# Substitutions in a nanobody designed against an archaeal SAM domain-containing protein

The target was a SAM domain-containing protein from Archaea, possibly a single domain of it.

Target sequence: MSYEILWDDKVRDFLRKIHKDESRRIIKKVNSIVDDPRHYLETLVDIRSYKLRIGDFLALIDIDDLKKSISVVLIGHRKEIYKYIQRSGFNKK

Starting nanobody, numbered sequentially along the chain: QLQLVESGGGLVQAGGSMRLSCAASRNTFSYNAGWHRQAPGKQRELVAKIFLTTTDYADSVKGRFTISRDNTKNTVYLQMNSLKVEDTAVYYCAALELGSKSDYWGQGTQVTVSS

Folding the sequences together gives this model.
């Protein structure tokens, strides 16, 4: 049974603003994992979340197995995402 | 600009409970939020933070305070139980957005714990 995809409002806004080829690639990649998300997702160090790499972008994804959904909660350039995690203070020094 | 408004502070007796709320002017709490406090004559200190589903707490409040959020209301909460006189402070809500140069801060709400 495939997982439902929930897109955060800020992620939707991001996808509208970037080049159409990149947003299409991101949407295609996220759709490709819905049959078994945990197989394709990697855990993040120091936070309880998952990541999906799409070229130069990184998506942060939350999984709800009870509701059979994945939530795309944050997306951006990989360097900016890792810098953001570091600024949050959850990334141990 | 993102605006944060705290509420729920006031006077409470030691041993009591209180819940603080922080409402955001847009959906920013899906990512990173925190509660800080500043007691008279002291530097502001982190109390609790939440990033996605991950939380962390200052040692002085572990087991007594709980941070949570309601994304449908763009609101972050701080549930404070077993309050001590030492918890008396102005409590500030803060948020960090991806791509922002600096944190956003609320105006603060006073919490006073009487013995």
């Amino acid at each position: 049974m495939s997982y439902e995809i929930l897109w955060d409002d800020k992620v939707r806004d991001f996808l509208r603003k970037i080049h159409k080829d990149e947003s299409r690639r991101i949407i295609k990649k996220v759709n490709s994992i819905v049959d078994d998300p945990r197989h394709y997702l990697e855990t993040l160090v120091d936070i309880r979340s998952y990541k999906l790499r799409i070229g130069d972008f990184l998506a942060l994804i939350d999984i709800d197995d009870l509701k059979k959904s994945i939530s795309v909660v944050l997306i951006g350039h990989r360097k900016e995402i890792y810098k953001y995690i570091q600024r949050s203070g959850f990334n141990k020094k | 600009q993102l605006q944060l408004v705290e509420s729920g502070g006031g006077l409470v007796q030691a041993g009591g409970s209180m819940r603080l709320s922080c409402a955001a002017s847009r959906n920013t709490f899906s990512y990173n939020a925190g509660w800080h406090r500043q007691a008279p004559g002291k530097q502001r200190e982190l109390v609790a933070k939440i990033f996605l589903t991950t939380t962390d707490y200052a040692d002085s409040v572990k087991g007594r305070f709980t941070i949570s959020r309601d994304n449908t209301k763009n609101t972050v909460y701080l549930q404070m139980n077993s309050l001590k006189v030492e918890d008396t402070a102005v409590y500030y809500c803060a948020a960090l957005e991806l791509g922002s140069k600096s944190d956003y801060w609320g105006q603060g709400t006073q919490v006073t714990v009487s013995s």

All structures and effects described here came from computational prediction, and none was confirmed by experiment.

## 1. Asp56 and Leu96

Changing nanobody Asp56 to Met in CDR2 and Leu96 to Arg in CDR3 was predicted to be strongly deleterious. Asp56 had rested against target Phe90, while Leu96 had contacted target Tyr84 and Arg87, with a backbone hydrogen bond to Tyr84. The variant could not be placed reliably on the target. Repulsion between the new arginine and target Arg87 was a plausible cause, although neither substitution was tested alone.

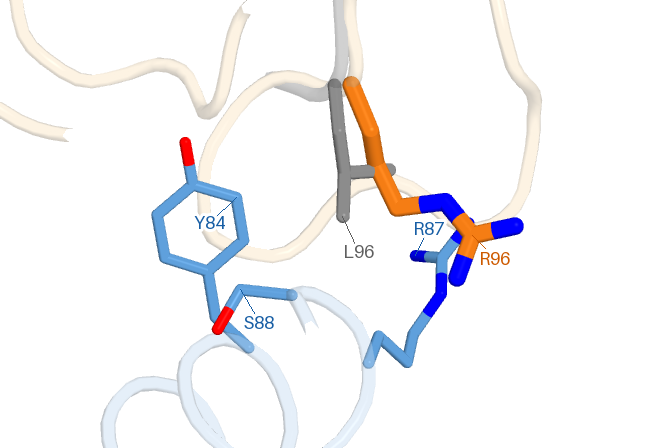
Leu96 to Arg, overlaid on the earlier design's pose, with the old side chain gray, the new one orange and target Tyr84, Arg87 and Ser88 blue. Only one of the repeated predictions is pictured each time, with dashes for its possible hydrogen bonds; a bond that most other predictions lack is treated as absent in the text.

## 2. Ile50 and Phe51

The CDR2 substitutions Ile50 to Tyr and Phe51 to Val were together predicted to be very harmful. Ile50 had only grazed target Phe90, whereas Phe51 had nestled among target Ile47, Tyr84, Ile85, Ser88 and Phe90. No dependable complex emerged. Valine was probably too small for this largely hydrophobic patch, though the tyrosine may also have disturbed the loop.

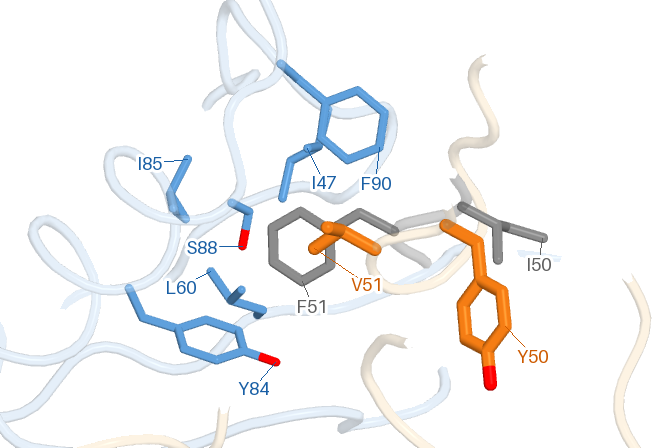
Ile50 to Tyr and Phe51 to Val, with target Ile47, Tyr84, Ile85 and Phe90.

## 3. Thr55 and Lys101

Thr55 to Val in CDR2, with Lys101 to Gln in CDR3, was predicted to be neutral and was not retained. Thr55 had been marginal to target Phe90, and valine made no consistent contact. The backbone hydrogen bond from position 101 to target Arg87 gave way to a glancing contact, and nanobody Lys49 lost its hydrogen bond to the target Ser88 backbone. These interactions appeared dispensable.

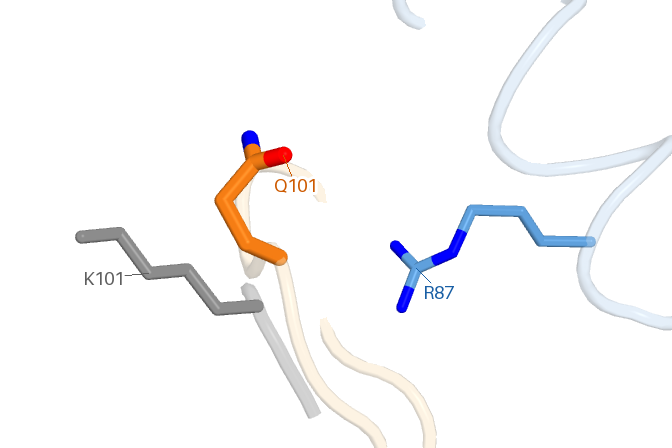
Lys101 to Gln, with target Arg87.

## 4. Ser100

In CDR3, Ser100 to Tyr was predicted to be harmless but brought no advantage, so serine stayed. Both residues formed a hydrogen bond to target Arg87 through their own backbone. The aromatic ring added no contact, which likely explained why the side chain mattered so little.

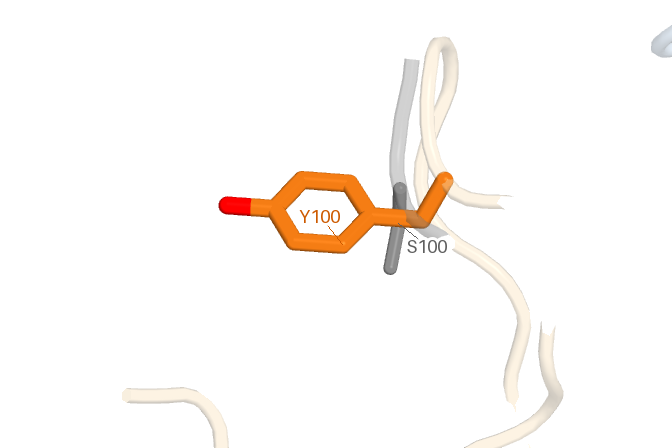
Ser100 to Tyr, with no target residue near enough to be shown.

## 5. Tyr31 and Asn32

This trial combined Tyr31 to Phe and Asn32 to Gly in CDR1, and the predicted effect was severely deleterious. Tyr31 had lain against target Lys10, Leu74 and Tyr84 and hydrogen-bonded to the Val73 backbone, while Asn32 had contacted target Ser88. The variant's placement was uncertain. Phenylalanine lacks the hydroxyl available for such a bond, and glycine makes a loop more flexible, so either could have been responsible.

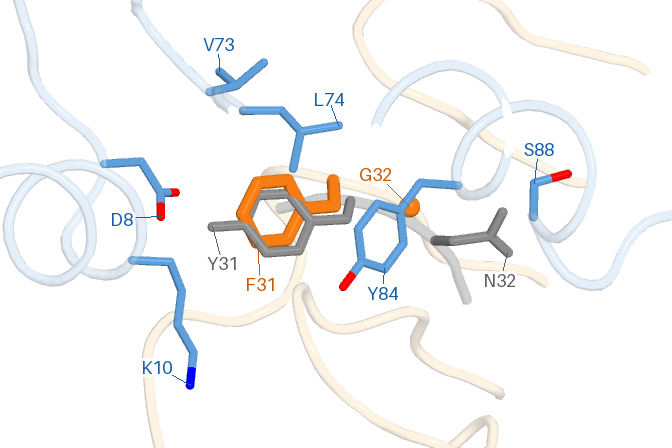
Tyr31 to Phe and Asn32 to Gly, with target Lys10, Val73, Leu74, Tyr84 and Ser88.

## 6. Asn32

On its own, Asn32 to Pro was predicted to be harmful. Proline kept the contact with target Ser88 and added Tyr84, and nanobody residues 27 to 29 gained contacts with target Asp8 and Asp9. However, the neighbouring Tyr31 lost target Lys10, Leu74 and its hydrogen bond to Val73. Proline's constrained backbone may have reshaped CDR1, trading the Tyr31 contacts for less useful ones.

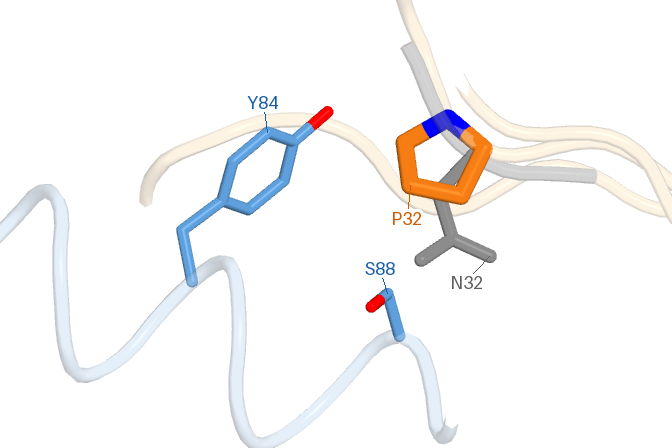
Asn32 to Pro, with target Tyr84 and Ser88.

## 7. Tyr31 and Leu96

Tyr31 to Trp in CDR1 and Leu96 to Trp in CDR3 were jointly predicted to be highly deleterious. Both original residues had leaned on target Tyr84, and the variant had no well-defined position on the target. Two bulky indole rings may have crowded that tyrosine, but their separate effects were unresolved.

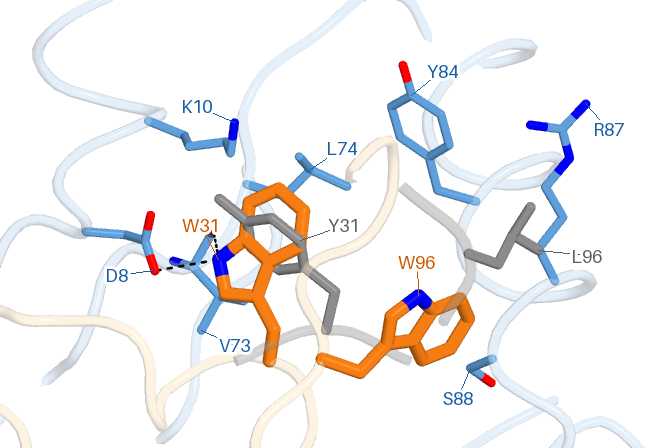
Tyr31 to Trp and Leu96 to Trp, with target Lys10, Val73, Leu74, Tyr84 and Arg87.

## 8. Tyr31 and Phe51

Pairing Tyr31 to Trp with Phe51 to Tyr was predicted to be deleterious. Both positions remained aromatic, yet the modelled complex was too uncertain for new contacts to be assigned. Tryptophan may have been unable to reproduce the hydrogen bond to target Val73, and the added hydroxyl at position 51 may have been poorly suited to target Ile47 and Ile85.

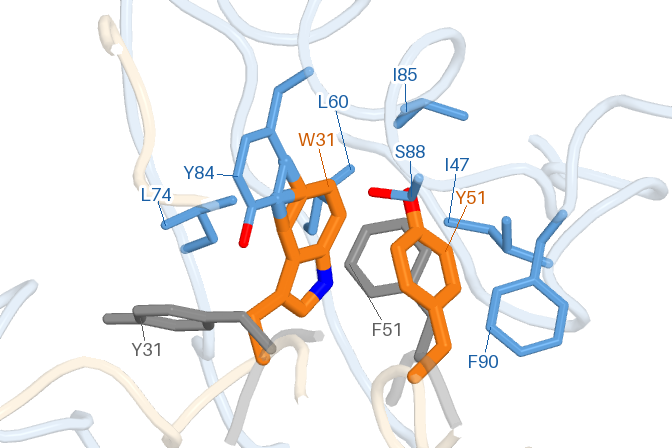
Tyr31 to Trp and Phe51 to Tyr, with target Ile47, Leu74, Tyr84, Ile85 and Phe90.

## 9. Thr54

A neutral effect was predicted for Thr54 to Val in CDR2, and the working design was unchanged. Threonine had contacted target Ile47 and Phe90 and hydrogen-bonded to the Arg48 backbone. Valine, similar in shape but without a hydroxyl, lost the bond and packed against the same residues. Shape therefore seemed more important here than hydrogen bonding.

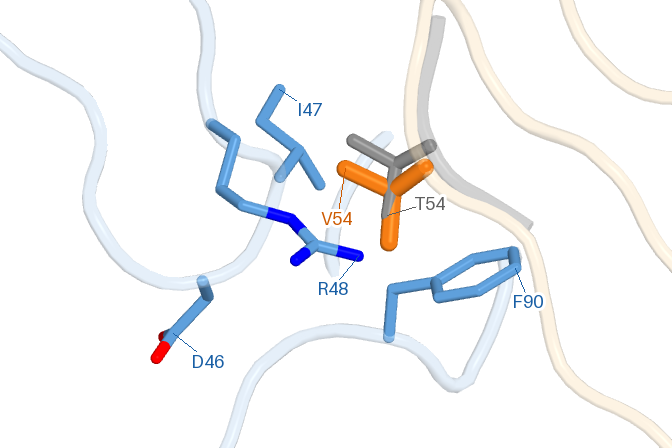
Thr54 to Val, with target Asp46, Ile47, Arg48 and Phe90.

## 10. Thr54 and Leu96

Shortening Thr54 to Gly and Leu96 to Val was predicted to be very harmful. No reliable arrangement of the two proteins was obtained. Glycine removed the side chain that had met target Ile47 and Phe90, and valine had less reach than leucine toward target Tyr84 and Arg87. Lost packing at either site could have accounted for the result.

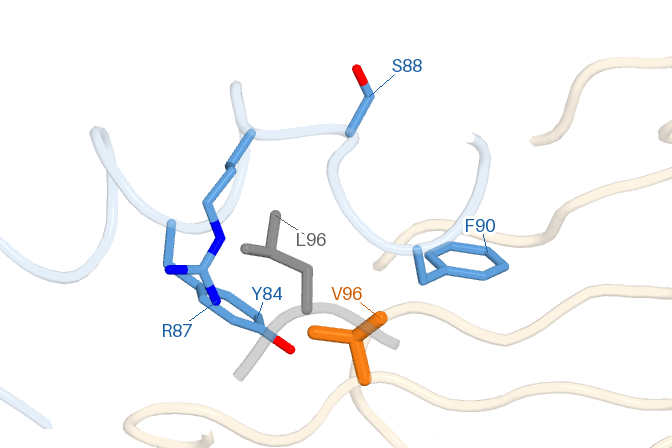
Leu96 to Val, with target Tyr84, Arg87, Ser88 and Phe90.

## 11. Phe51

The single substitution Phe51 to Met was predicted to be strongly deleterious. Without the ring that had sat among target Ile47, Tyr84, Ile85, Ser88 and Phe90, the nanobody could not be positioned with confidence. Because methionine is also large and nonpolar, this suggested that the patch needed a flat, rigid ring as well as hydrophobicity.

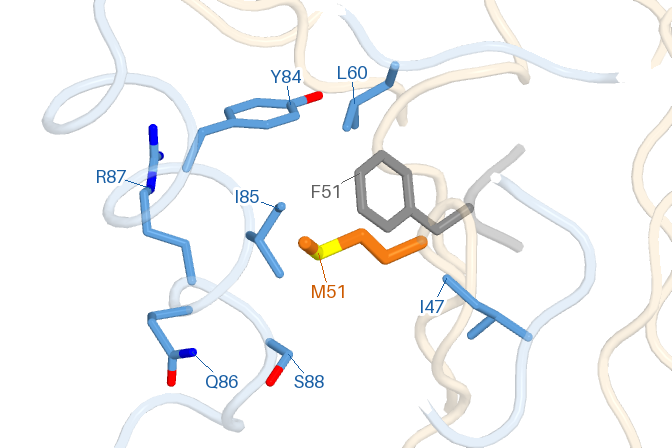
Phe51 to Met, with target Ile47, Leu60, Tyr84, Ile85 and Ser88.

## 12. Asn32

In CDR1, Asn32 to Ser was predicted to be beneficial and entered the working design. Asparagine had simply rested against target Ser88, whereas serine hydrogen-bonded to it and also contacted target Tyr84. Nanobody Lys49 lost its bond to the Ser88 backbone but gained packing with target Gly89, and nanobody Leu96 stopped packing against Tyr84. A small polar side chain apparently fitted well here, without the disruption of Tyr31 seen with proline.

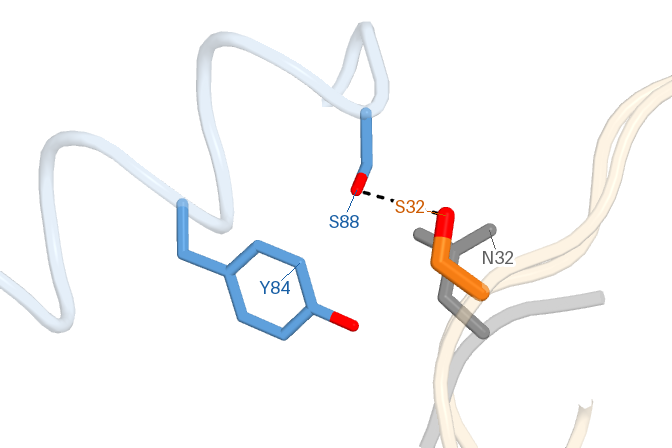
Asn32 to Ser, with target Tyr84 and Ser88.

## 13. Asp56

Asp56 to Thr, made in CDR2 of the new working design, was predicted to be harmful. Aspartate had packed against target Phe90, which threonine only brushed. Nanobody Ser32 lost target Tyr84 and Ser88, and nanobody Phe51 lost a contact with target Leu60. The nanobody's Lys49 and Leu96 recovered their earlier interactions, and Leu96 also reached Ser88, but these gains apparently did not compensate.

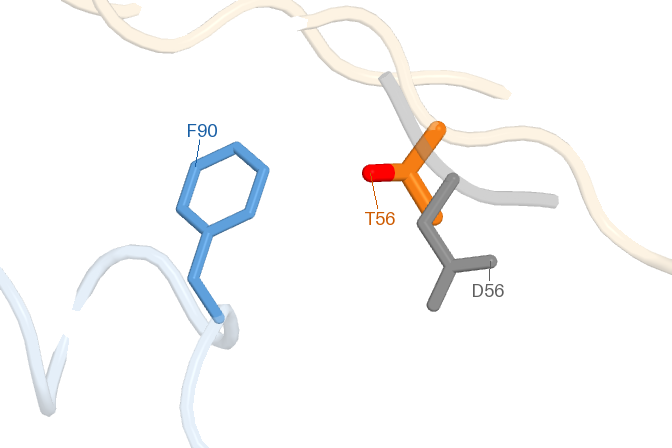
Asp56 to Thr, with target Phe90.

## 14. Leu98

For Leu98 to Pro in CDR3, the predicted effect was severely deleterious. Leucine had covered Glu80, Ile81 and Tyr84 on a target helix, while proline met target Leu74 and Tyr84. Nanobody Glu97 exchanged its backbone hydrogen bond to target Arg87 for a salt bridge with target Lys10, which also came near the like-charged nanobody Arg26. Nanobody Ser32 lost its contacts too. Proline may have bent the loop and shifted the whole interface.

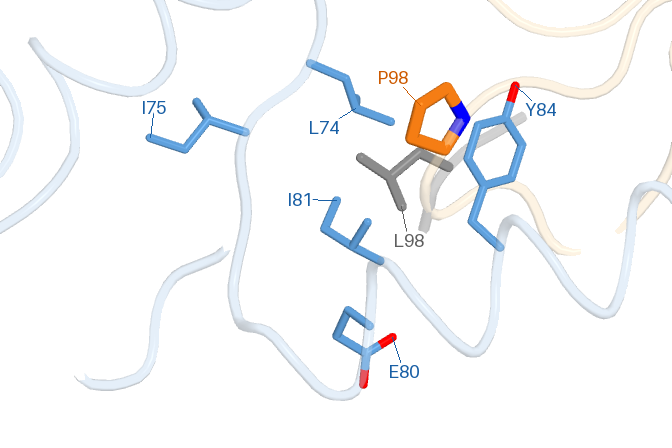
Leu98 to Pro, with target Leu74, Glu80, Ile81 and Tyr84.

## 15. Leu96 and Lys101

The CDR3 substitutions Leu96 to Ile and Lys101 to Asp were together predicted to be helpful, and both were kept. Isoleucine preserved the backbone hydrogen bond to target Tyr84 and the contact with Arg87, and restored packing against Tyr84. Lys101 had by then only skimmed target Arg87, whereas aspartate formed a salt bridge with target Lys83. Nanobody Glu97 lost its backbone bond to Arg87. The gain could have reflected closer packing, an acidic partner for this basic stretch of helix, or both.

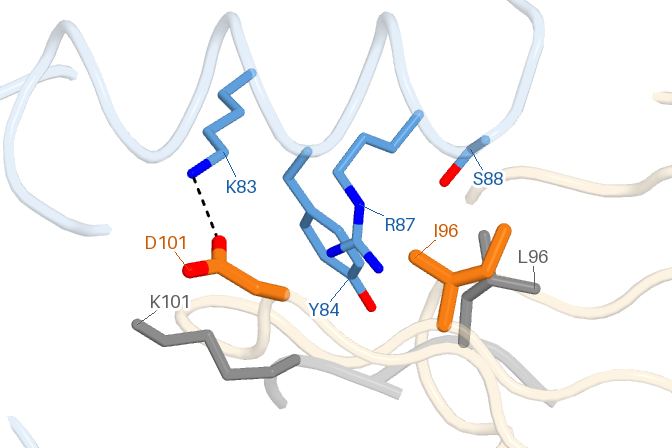
Leu96 to Ile and Lys101 to Asp, with target Lys83, Tyr84, Arg87 and Ser88.

## 16. Thr53 and Leu98

Changing Thr53 to Arg in CDR2 and Leu98 to Met in CDR3 was predicted to be beneficial, and the pair joined the working design. Threonine had scarcely reached target Arg48, but the longer arginine hydrogen-bonded to its backbone and formed a salt bridge with target Asp62. Methionine retained target Ile81 and Tyr84 while losing Glu80, and nanobody Glu97 regained its bond to target Arg87. The arginine's polar contacts offered a plausible explanation, but its contribution was not separated from that of methionine.

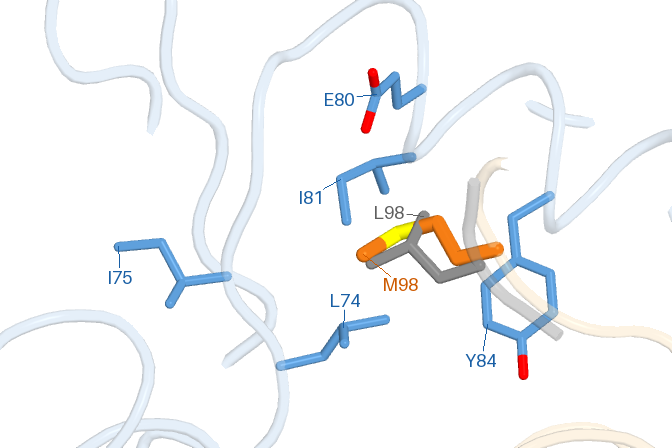
Leu98 to Met, with target Leu74, Glu80, Ile81 and Tyr84.

## 17. Leu52 and Thr54

Enlarging Leu52 to Trp and Thr54 to Trp in CDR2 was predicted to be very harmful. Trp52 kept target Val73, exchanged Leu60 for Asp8 and hydrogen-bonded to Asp62. Trp54 spread across target Arg48, Ser49, Asp62 and Phe90, giving up Ile47 and the bond to the Arg48 backbone. Although nanobody Tyr31 gained contacts, Ser32 lost its hydrogen bond to target Ser88, and Phe51 traded target Ile85 for Ser88. The added bulk probably made peripheral contacts at the expense of the central fit.

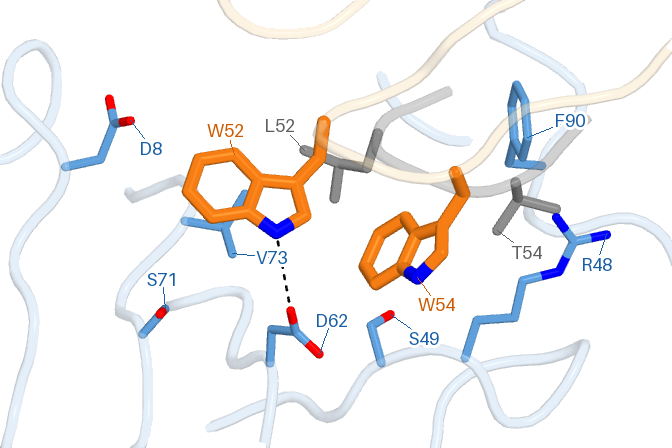
Leu52 to Trp and Thr54 to Trp, with target Asp8, Arg48, Asp62, Val73 and Phe90.

## 18. Ser32 and Ile96

Ser32 to Trp in CDR1, combined with Ile96 to Trp in CDR3, was predicted to be highly deleterious. Both original residues had fitted against target Tyr84, with serine also bonding to target Ser88. The variant yielded no trustworthy complex, perhaps because the space beside the target helix was too narrow for one or both indoles.

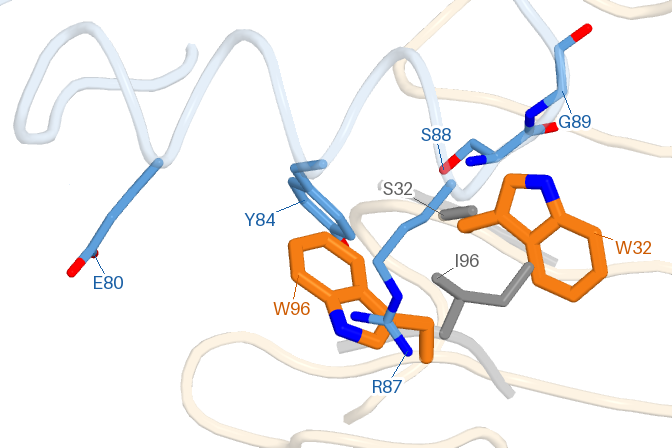
Ser32 to Trp and Ile96 to Trp, overlaid on the earlier design's pose, with target Tyr84, Arg87 and Ser88.

## 19. Phe51 and Leu52

Within CDR2, Phe51 to Ser and Leu52 to Phe were jointly predicted to be strongly harmful. Serine kept only target Phe90, losing Ile47, Leu60, Tyr84 and Ile85. Phe52 added target Ile47 and Leu74 to leucine's contacts with Leu60 and Val73. Hydrogen bonds from nanobody Tyr31, Arg53 and Ile96 to target Val73, Arg48 and Tyr84, respectively, disappeared, although nanobody Ser32 gained one to Tyr84. A ring at the adjacent position seemed unable to replace Phe51.

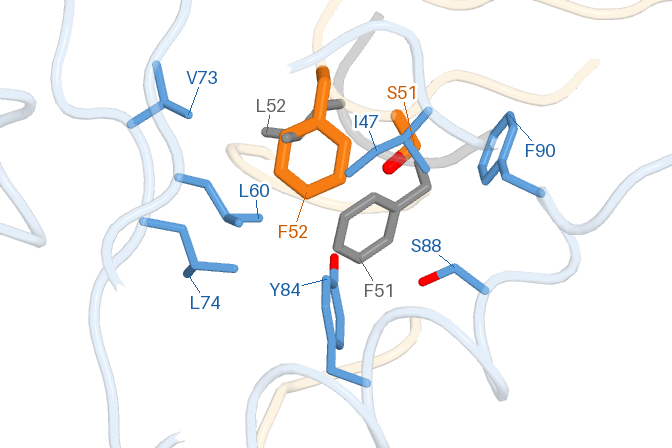
Phe51 to Ser and Leu52 to Phe, with target Ile47, Leu60, Val73, Leu74, Tyr84 and Phe90.

## Final design and target preferences

The working design from trial 16 was the best overall. It carried Asn32 to Ser, Thr53 to Arg, Leu96 to Ile, Leu98 to Met and Lys101 to Asp, and its confidently modelled interface was predicted to be far better than the starting one.

Final nanobody: QLQLVESGGGLVQAGGSMRLSCAASRNTFSYSAGWHRQAPGKQRELVAKIFLRTTDYADSVKGRFTISRDNTKNTVYLQMNSLKVEDTAVYYCAAIEMGSDSDYWGQGTQVTVSS

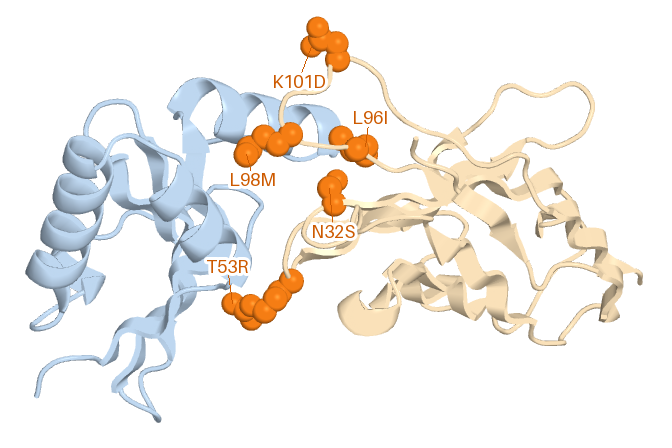
The final complex, with the target pale blue, the nanobody pale orange and side chains that differ from the start as orange spheres.

The predictions favored a close hydrophobic fit around target Tyr84. The clearest preference was for phenylalanine at nanobody position 51, facing target Ile47, Leu60, Tyr84, Ile85 and Phe90. Tyrosine was favored at position 31, where it bonded to the target Val73 backbone, although it was never substituted alone. Around these, the preferred nanobody side chains were a small hydrogen-bonding serine at 32, leucine at 52, threonine or valine at 54, aspartate at 56, and medium-sized nonpolar residues at 96 and 98.

At the edges, the predictions favored complementary charges, with nanobody Arg53 opposite target Asp62 and nanobody Asp101 opposite target Lys83, each introduced alongside another substitution. The unchanged nanobody Asp103 likewise paired with target Arg87. Positions 55 and 100 tolerated the changes tried. The predictions argued against replacing Phe51, placing proline at 32 or 98 and, on the evidence of paired substitutions only, introducing tryptophan at 31, 32, 52, 54 or 96, glycine at 32 or 54, or arginine or valine at 96.